Our target is the UDP-N-acetylglucosamine transferase subunit ALG13 from Parabasalia, or possibly one domain of it: MGKTIVVTVGSTHFDALIKIIDSEEFINEAKKQGYDNIIAQIGAFEGEIKNLKNYQKYMKPNEMKESFAKADLVIGHAGAGTIMEVMALGKPLIVVVNDILMENHQTELASRLKEEGIITMSTTKQFMETFKQGNFDGHKLTMNAAPFVHKMDVYFQG

We start from this 67-residue minibinder: MYEELISILSEAAEVDEEAEELIELLRALRDGDIEGMLEVLERYKDKNPEIERYVEKMRRVIERARR

The binder's first two helices lie against a largely helical site, formed by target residues 79 to 88, 109 to 118 and 140 to 156. Every residue I name with a number above 67 is the target's, and the rest are the binder's. All structures here are computed, as is every verdict on whether binding rises, falls or holds. Each candidate is made from the best design so far, the template, and compared with it.

## Candidate 1

E14D/E18A is predicted to weaken binding. In the starting design, the binder's Glu14 hydrogen-bonds to the target's Gly81 backbone, while Glu18 sits near the like-charged Glu108. Removing that repulsion sounds helpful, but this candidate has no reliable modelled placement, so its contacts cannot explain the result. We keep the starting design.

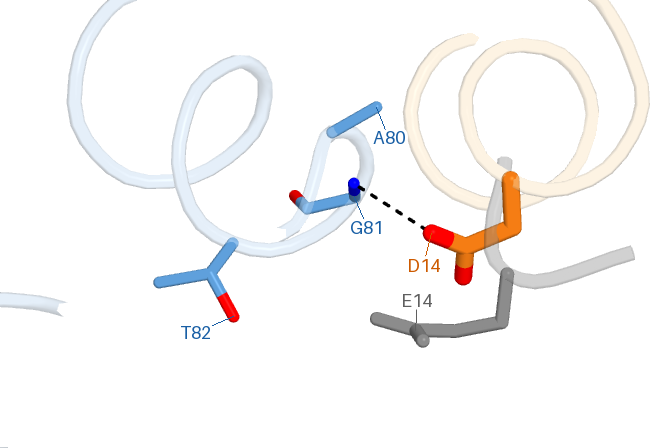
E14D near the target's Ala80, Gly81 and Thr82, with the old side chain gray, the new one orange and target residues blue. In every panel, a dashed line is a polar contact in that particular model; only those that persist from model to model count as bonds in the text.

## Candidate 2

E14D/E17Q is predicted to strengthen binding and becomes the template. The shorter Asp14 keeps the hydrogen bond to Gly81, and the neutral Gln17 adds the target's Gln106 to its contact with Ala80. Neither edit can claim the gain alone, though seeing Asp14 accommodated here casts suspicion on E18A in the previous pair.

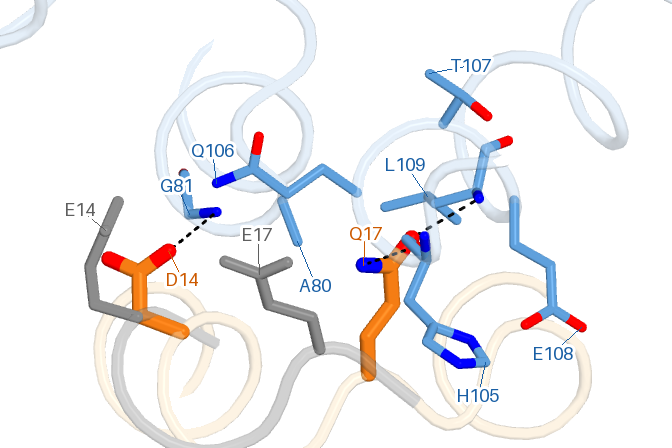
E14D/E17Q with the target's Ala80, Gly81, Gln106 and Leu109.

## Candidate 3

With S10A, predicted binding strengthens greatly. The binder's Ser10 hydrogen-bonds to the Gly81 backbone; alanine gives up that bond but nestles against Gly81, Met84 and Glu85. Leu22 also gains contact with Ala80 and Ile83. I infer that a small, nonpolar, helix-favoring residue lets the surfaces fit more closely. We carry this edit forward.

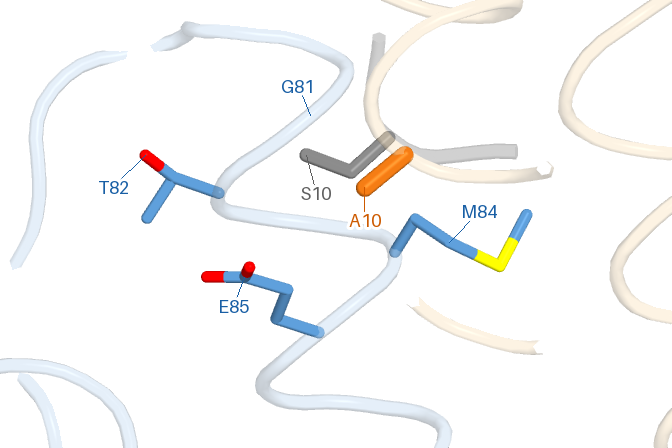
S10A beside the target's Gly81, Met84 and Glu85.

## Candidate 4

I6V/D16A is predicted to strengthen binding, so both edits join the template. Valine keeps isoleucine's contacts with the target's Glu85 and Ala88, while position 16 has no lasting target contact before or after. Tyr2 gains Ala88 and Leu26 gains Leu141, though other contacts fade. Less bulk or a steadier helix might help, but we cannot separate the two.

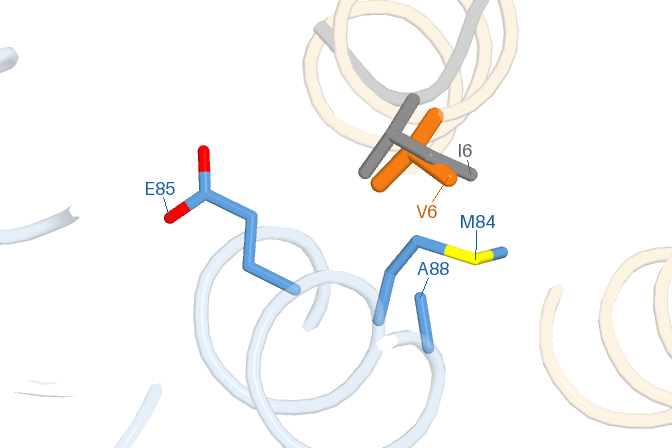
I6V beside the target's Met84, Glu85 and Ala88.

## Candidate 5

For D14Y/D31E, the prediction is much weaker binding. The binder's Asp14 hydrogen-bonds to the Gly81 backbone, and Asp31 uses its own backbone to bond with Lys151. The candidate cannot be positioned with confidence, so crowding by tyrosine is only a guess. The template stays.

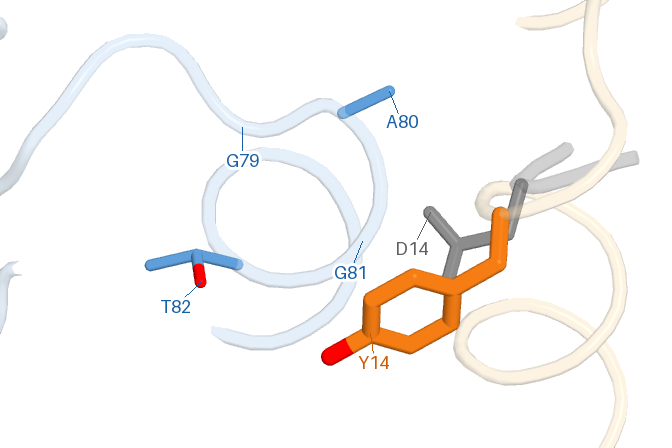
D14Y near target residues Gly79 to Thr82.

## Candidate 6

L22I/A65L is predicted to weaken binding sharply, and we drop it. The binder's Leu22 rests among Ala80, Ile83, Met84 and Leu113, whereas isoleucine reaches only Ala80 and Leu109. Position 65 still touches Phe156, but Tyr2 loses its hydrogen bond to Ala88 and finds Asp153. Isoleucine's branch near the backbone may fit poorly, although the larger Leu65 could also be responsible.

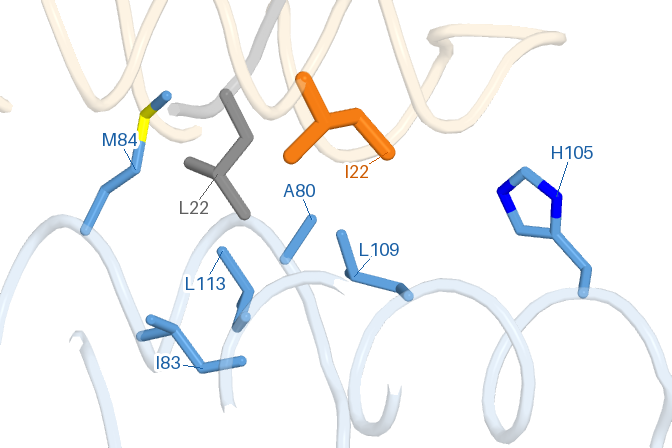
L22I among the target's Ala80, Ile83, Met84, Leu109 and Leu113.

## Candidate 7

Q17W brings a large predicted weakening. In the template, this loop glutamine only grazes the target's Ala80 and Leu109, and tryptophan finds no steady partner. Meanwhile Leu22 loses Ile83 and Leu113, and Leu26 loses Leu141. The edit seems to unsettle packing beyond the loop, so we keep glutamine.

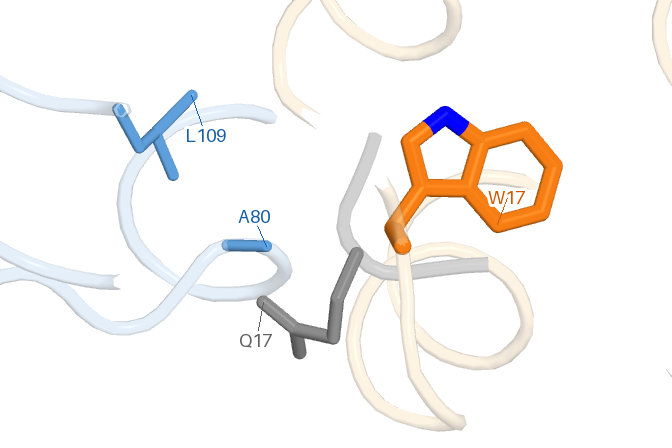
Q17W near the target's Ala80 and Leu109.

## Candidate 8

E20K is predicted to weaken binding. The binder's Glu20 forms a salt bridge with the target's Arg112, while lysine makes no stable contact. Replacing an attractive charge with a repelling one is the likely cause, and glutamate stays.

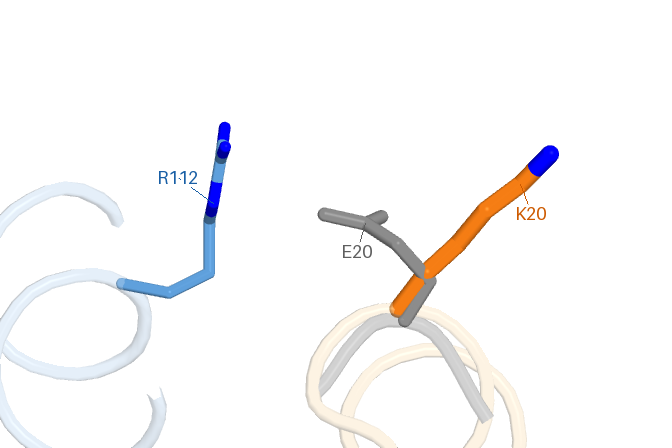
E20K opposite the target's Arg112.

## Candidate 9

R30Q leaves predicted binding about the same. Glutamine lies against the target's Leu141 and Met143 as arginine does, though the backbone hydrogen bond to Lys151 disappears. That suggests packing matters more here than positive charge. With no gain, the template keeps Arg30.

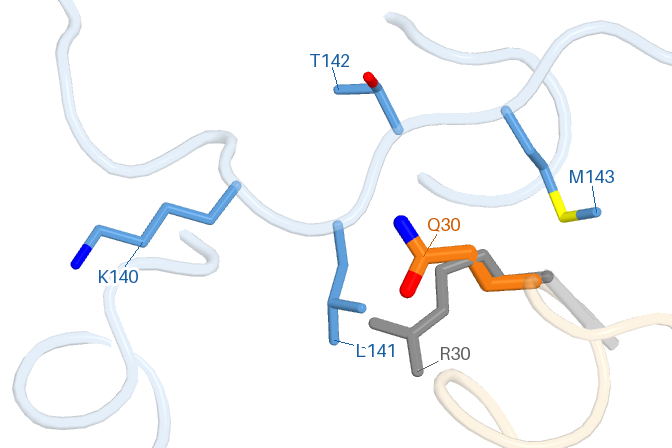
R30Q alongside the target's Leu141 and Met143.

## Candidate 10

E18L/R27L is predicted to weaken binding severely. Position 18 loses only a glancing contact with the target's Leu109, but Arg27's salt bridge to Glu116 goes, since leucine cannot pair with a charge. Leu22 and Ile23 also leave Leu113. The lost bridge is a plausible cause, though Glu18 is replaced too. Neither edit is kept.

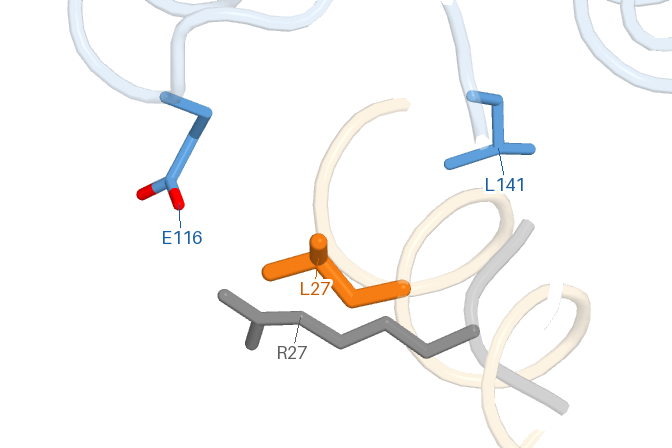
R27L near the target's Glu116 and Leu141.

## Candidate 11

Predicted binding is far weaker with D14W/E20D. Tryptophan leans on the target's Gly81 without aspartate's hydrogen bond, while the shorter Asp20 still forms the salt bridge to Arg112. The contacts point toward position 14, without clearing E20D, and we discard both.

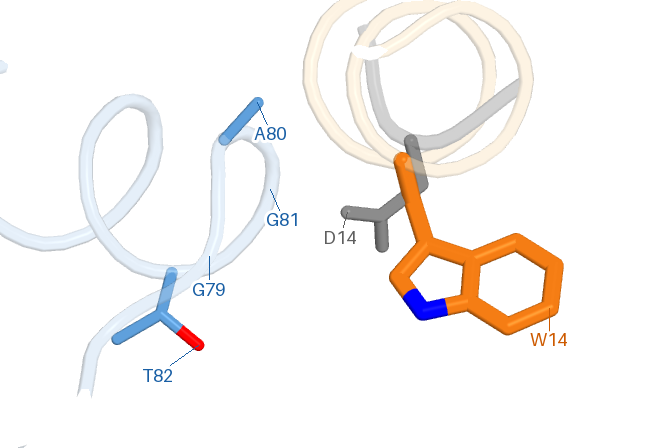
D14W beside target residues Gly79 to Thr82.

## Candidate 12

L26M is predicted to preserve binding. Methionine meets the same target residues as leucine: Met84, Met87, Ile118, Leu141 and Met143. This hydrophobic pocket apparently accepts either side chain, and Leu26 remains in the template.

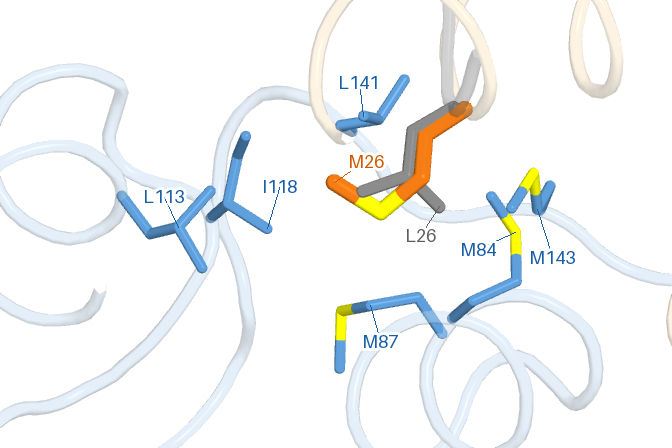
L26M among the target's Met84, Met87, Ile118, Leu141 and Met143.

## Candidate 13

I23F makes little difference to predicted binding. The ring keeps isoleucine's contacts with the target's Arg112, Leu113 and Glu116 and extends to Ile118. However, Ala10 loses Met84 and Leu22 loses Ala80, so gains and losses may cancel. We stay with isoleucine.

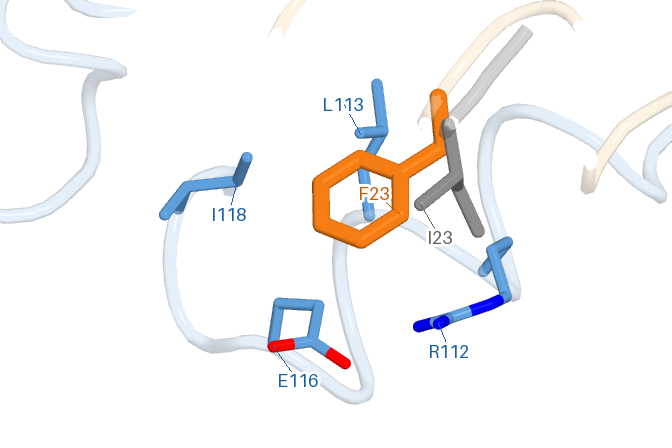
I23F against the target's Arg112, Leu113, Glu116 and Ile118.

## Candidate 14

L22D/D31F is predicted to weaken binding drastically. Aspartate retains only Ala80 of Leu22's partners, Phe31 loses the backbone bond to Lys151, and the binder shifts on the target. Placing a charge in a hydrophobic patch is probably costly, though we cannot isolate that effect. The template is unchanged.

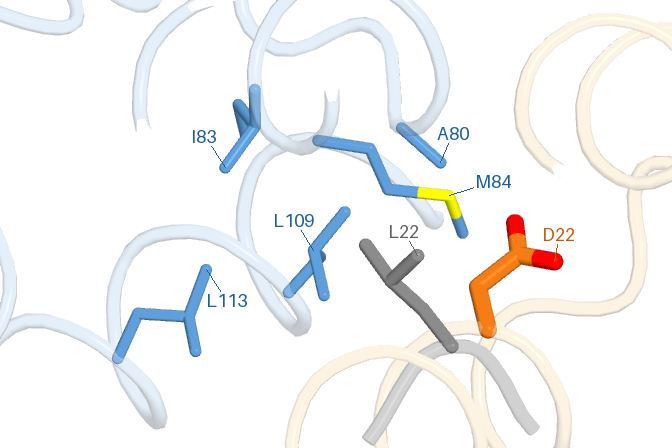
L22D facing the target's Ala80, Ile83, Met84 and Leu113.

## Candidate 15

D14T/D31E produces a large predicted weakening and is set aside. Threonine keeps the hydrogen bond to the target's Gly81, so that bond alone is no guarantee. Position 31 trades its Lys151 bond for one to Asn144, while Leu26 loses Met143 and Leu29 loses Phe148. D31E also appears in candidate 5, which makes it a suspect, but it is never tested alone.

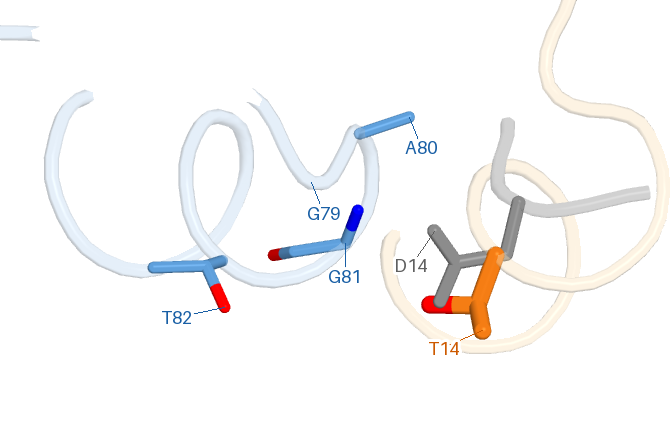
D14T next to target residues Gly79 to Thr82.

## Candidate 16

L5F/V6M is predicted to weaken binding greatly. Position 5 moves from the target's Phe148 to Met152, and position 6 from Glu85 and Ala88 to Met84. Tyr2 loses both its packing and its hydrogen bond with Ala88. The added bulk may displace the first helix, and we keep the smaller residues.

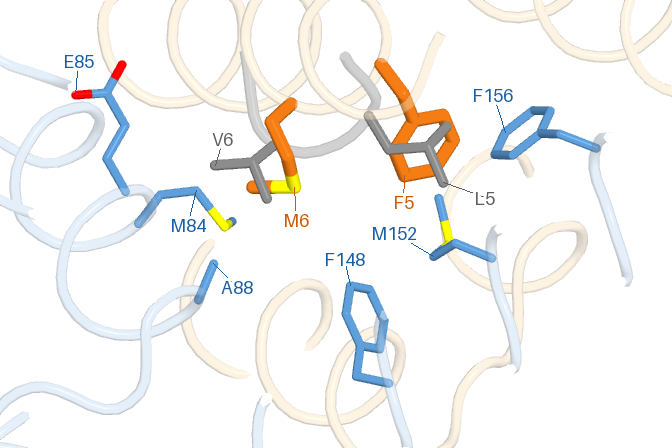
L5F/V6M near the target's Met84, Glu85, Ala88, Phe148 and Met152.

## Candidate 17

With Q17M/I62L, binding is predicted to weaken. Position 17 loses its faint contacts with the target's Ala80 and Leu109, and position 62 its light touch on Phe156. As with Q17W, Leu22 slips off Ile83 and Leu113, hinting that a hydrophobic residue suits this loop poorly, although I62L may contribute. The template holds.

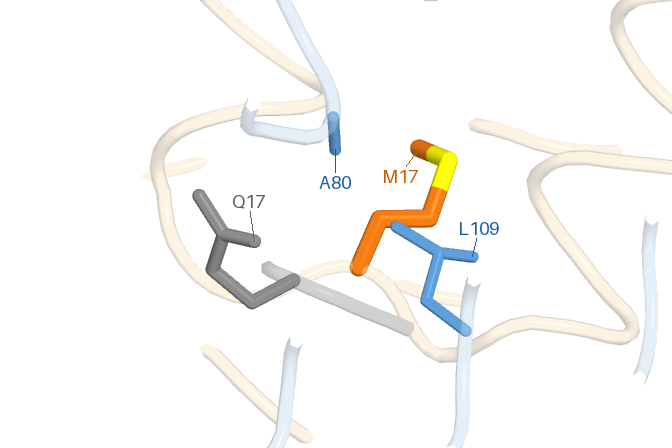
Q17M close to the target's Ala80 and Leu109.

## Candidate 18

I23L/L29A is predicted to weaken binding by a wide margin, so neither edit is adopted. Leucine at 23 loses the target's Arg112. Leu29 fills the space by Ala88, Met143 and Phe148, whereas alanine merely brushes Phe148. Since position 23 tolerates phenylalanine, I suspect the gap at 29, but the pair leaves that open.

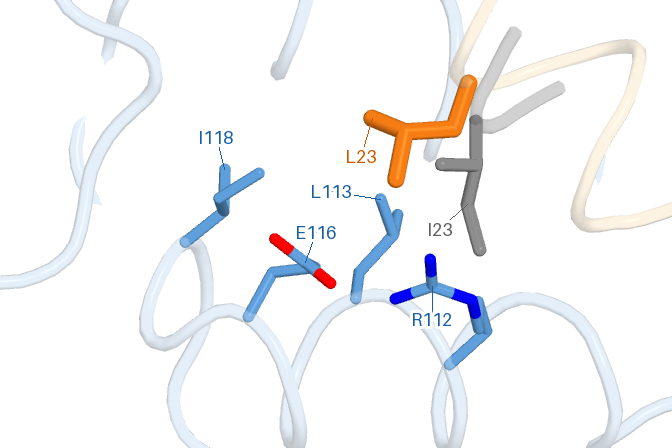
I23L beside the target's Arg112, Leu113, Glu116 and Ile118.

## What the target wants

The best design is candidate 4, carrying I6V/S10A/E14D/D16A/E17Q: MYEELVSILAEAADVAQEAEELIELLRALRDGDIEGMLEVLERYKDKNPEIERYVEKMRRVIERARR

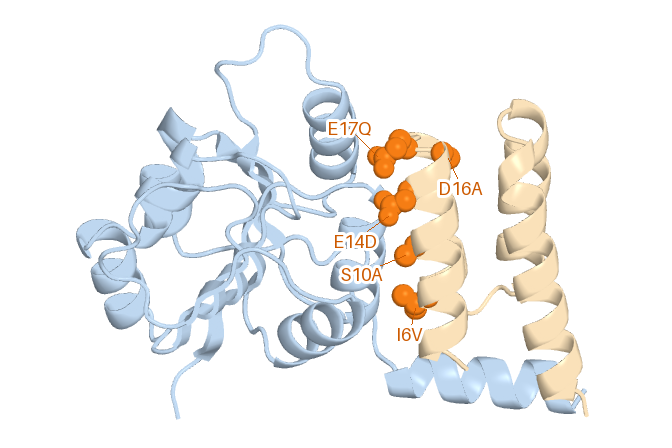
The final complex, with the target pale blue, the binder pale orange and side chains that differ from the start as orange spheres.

Its interface is modelled with confidence, and it is predicted to bind much more strongly than the start. Only S10A is shown to help on its own.

Along the first helix, the predictions favor compact side chains facing the target's Gly81 to Ala88: alanine at 10 and, less certainly, valine at 6. Tyr2 and Asp14 flank them, hydrogen-bonding to the target's backbone.

On the second helix, they favor a hydrophobic core. Leucine at 22 covers Ile83, Met84 and Leu113, and leucine at 29 reaches Met143 and Phe148. Position 23 takes isoleucine or phenylalanine, 26 leucine or methionine, and 30 arginine or glutamine. At the rim they favor complementary charges, with Glu20 facing Arg112 and probably Arg27 facing Glu116.

They argue against tryptophan at 17 and lysine at 20. More tentatively, because the evidence comes from paired edits, they discourage extra bulk at 5, 6 and 14, charge at 22, shrinking 29, and replacing Glu18 or Asp31.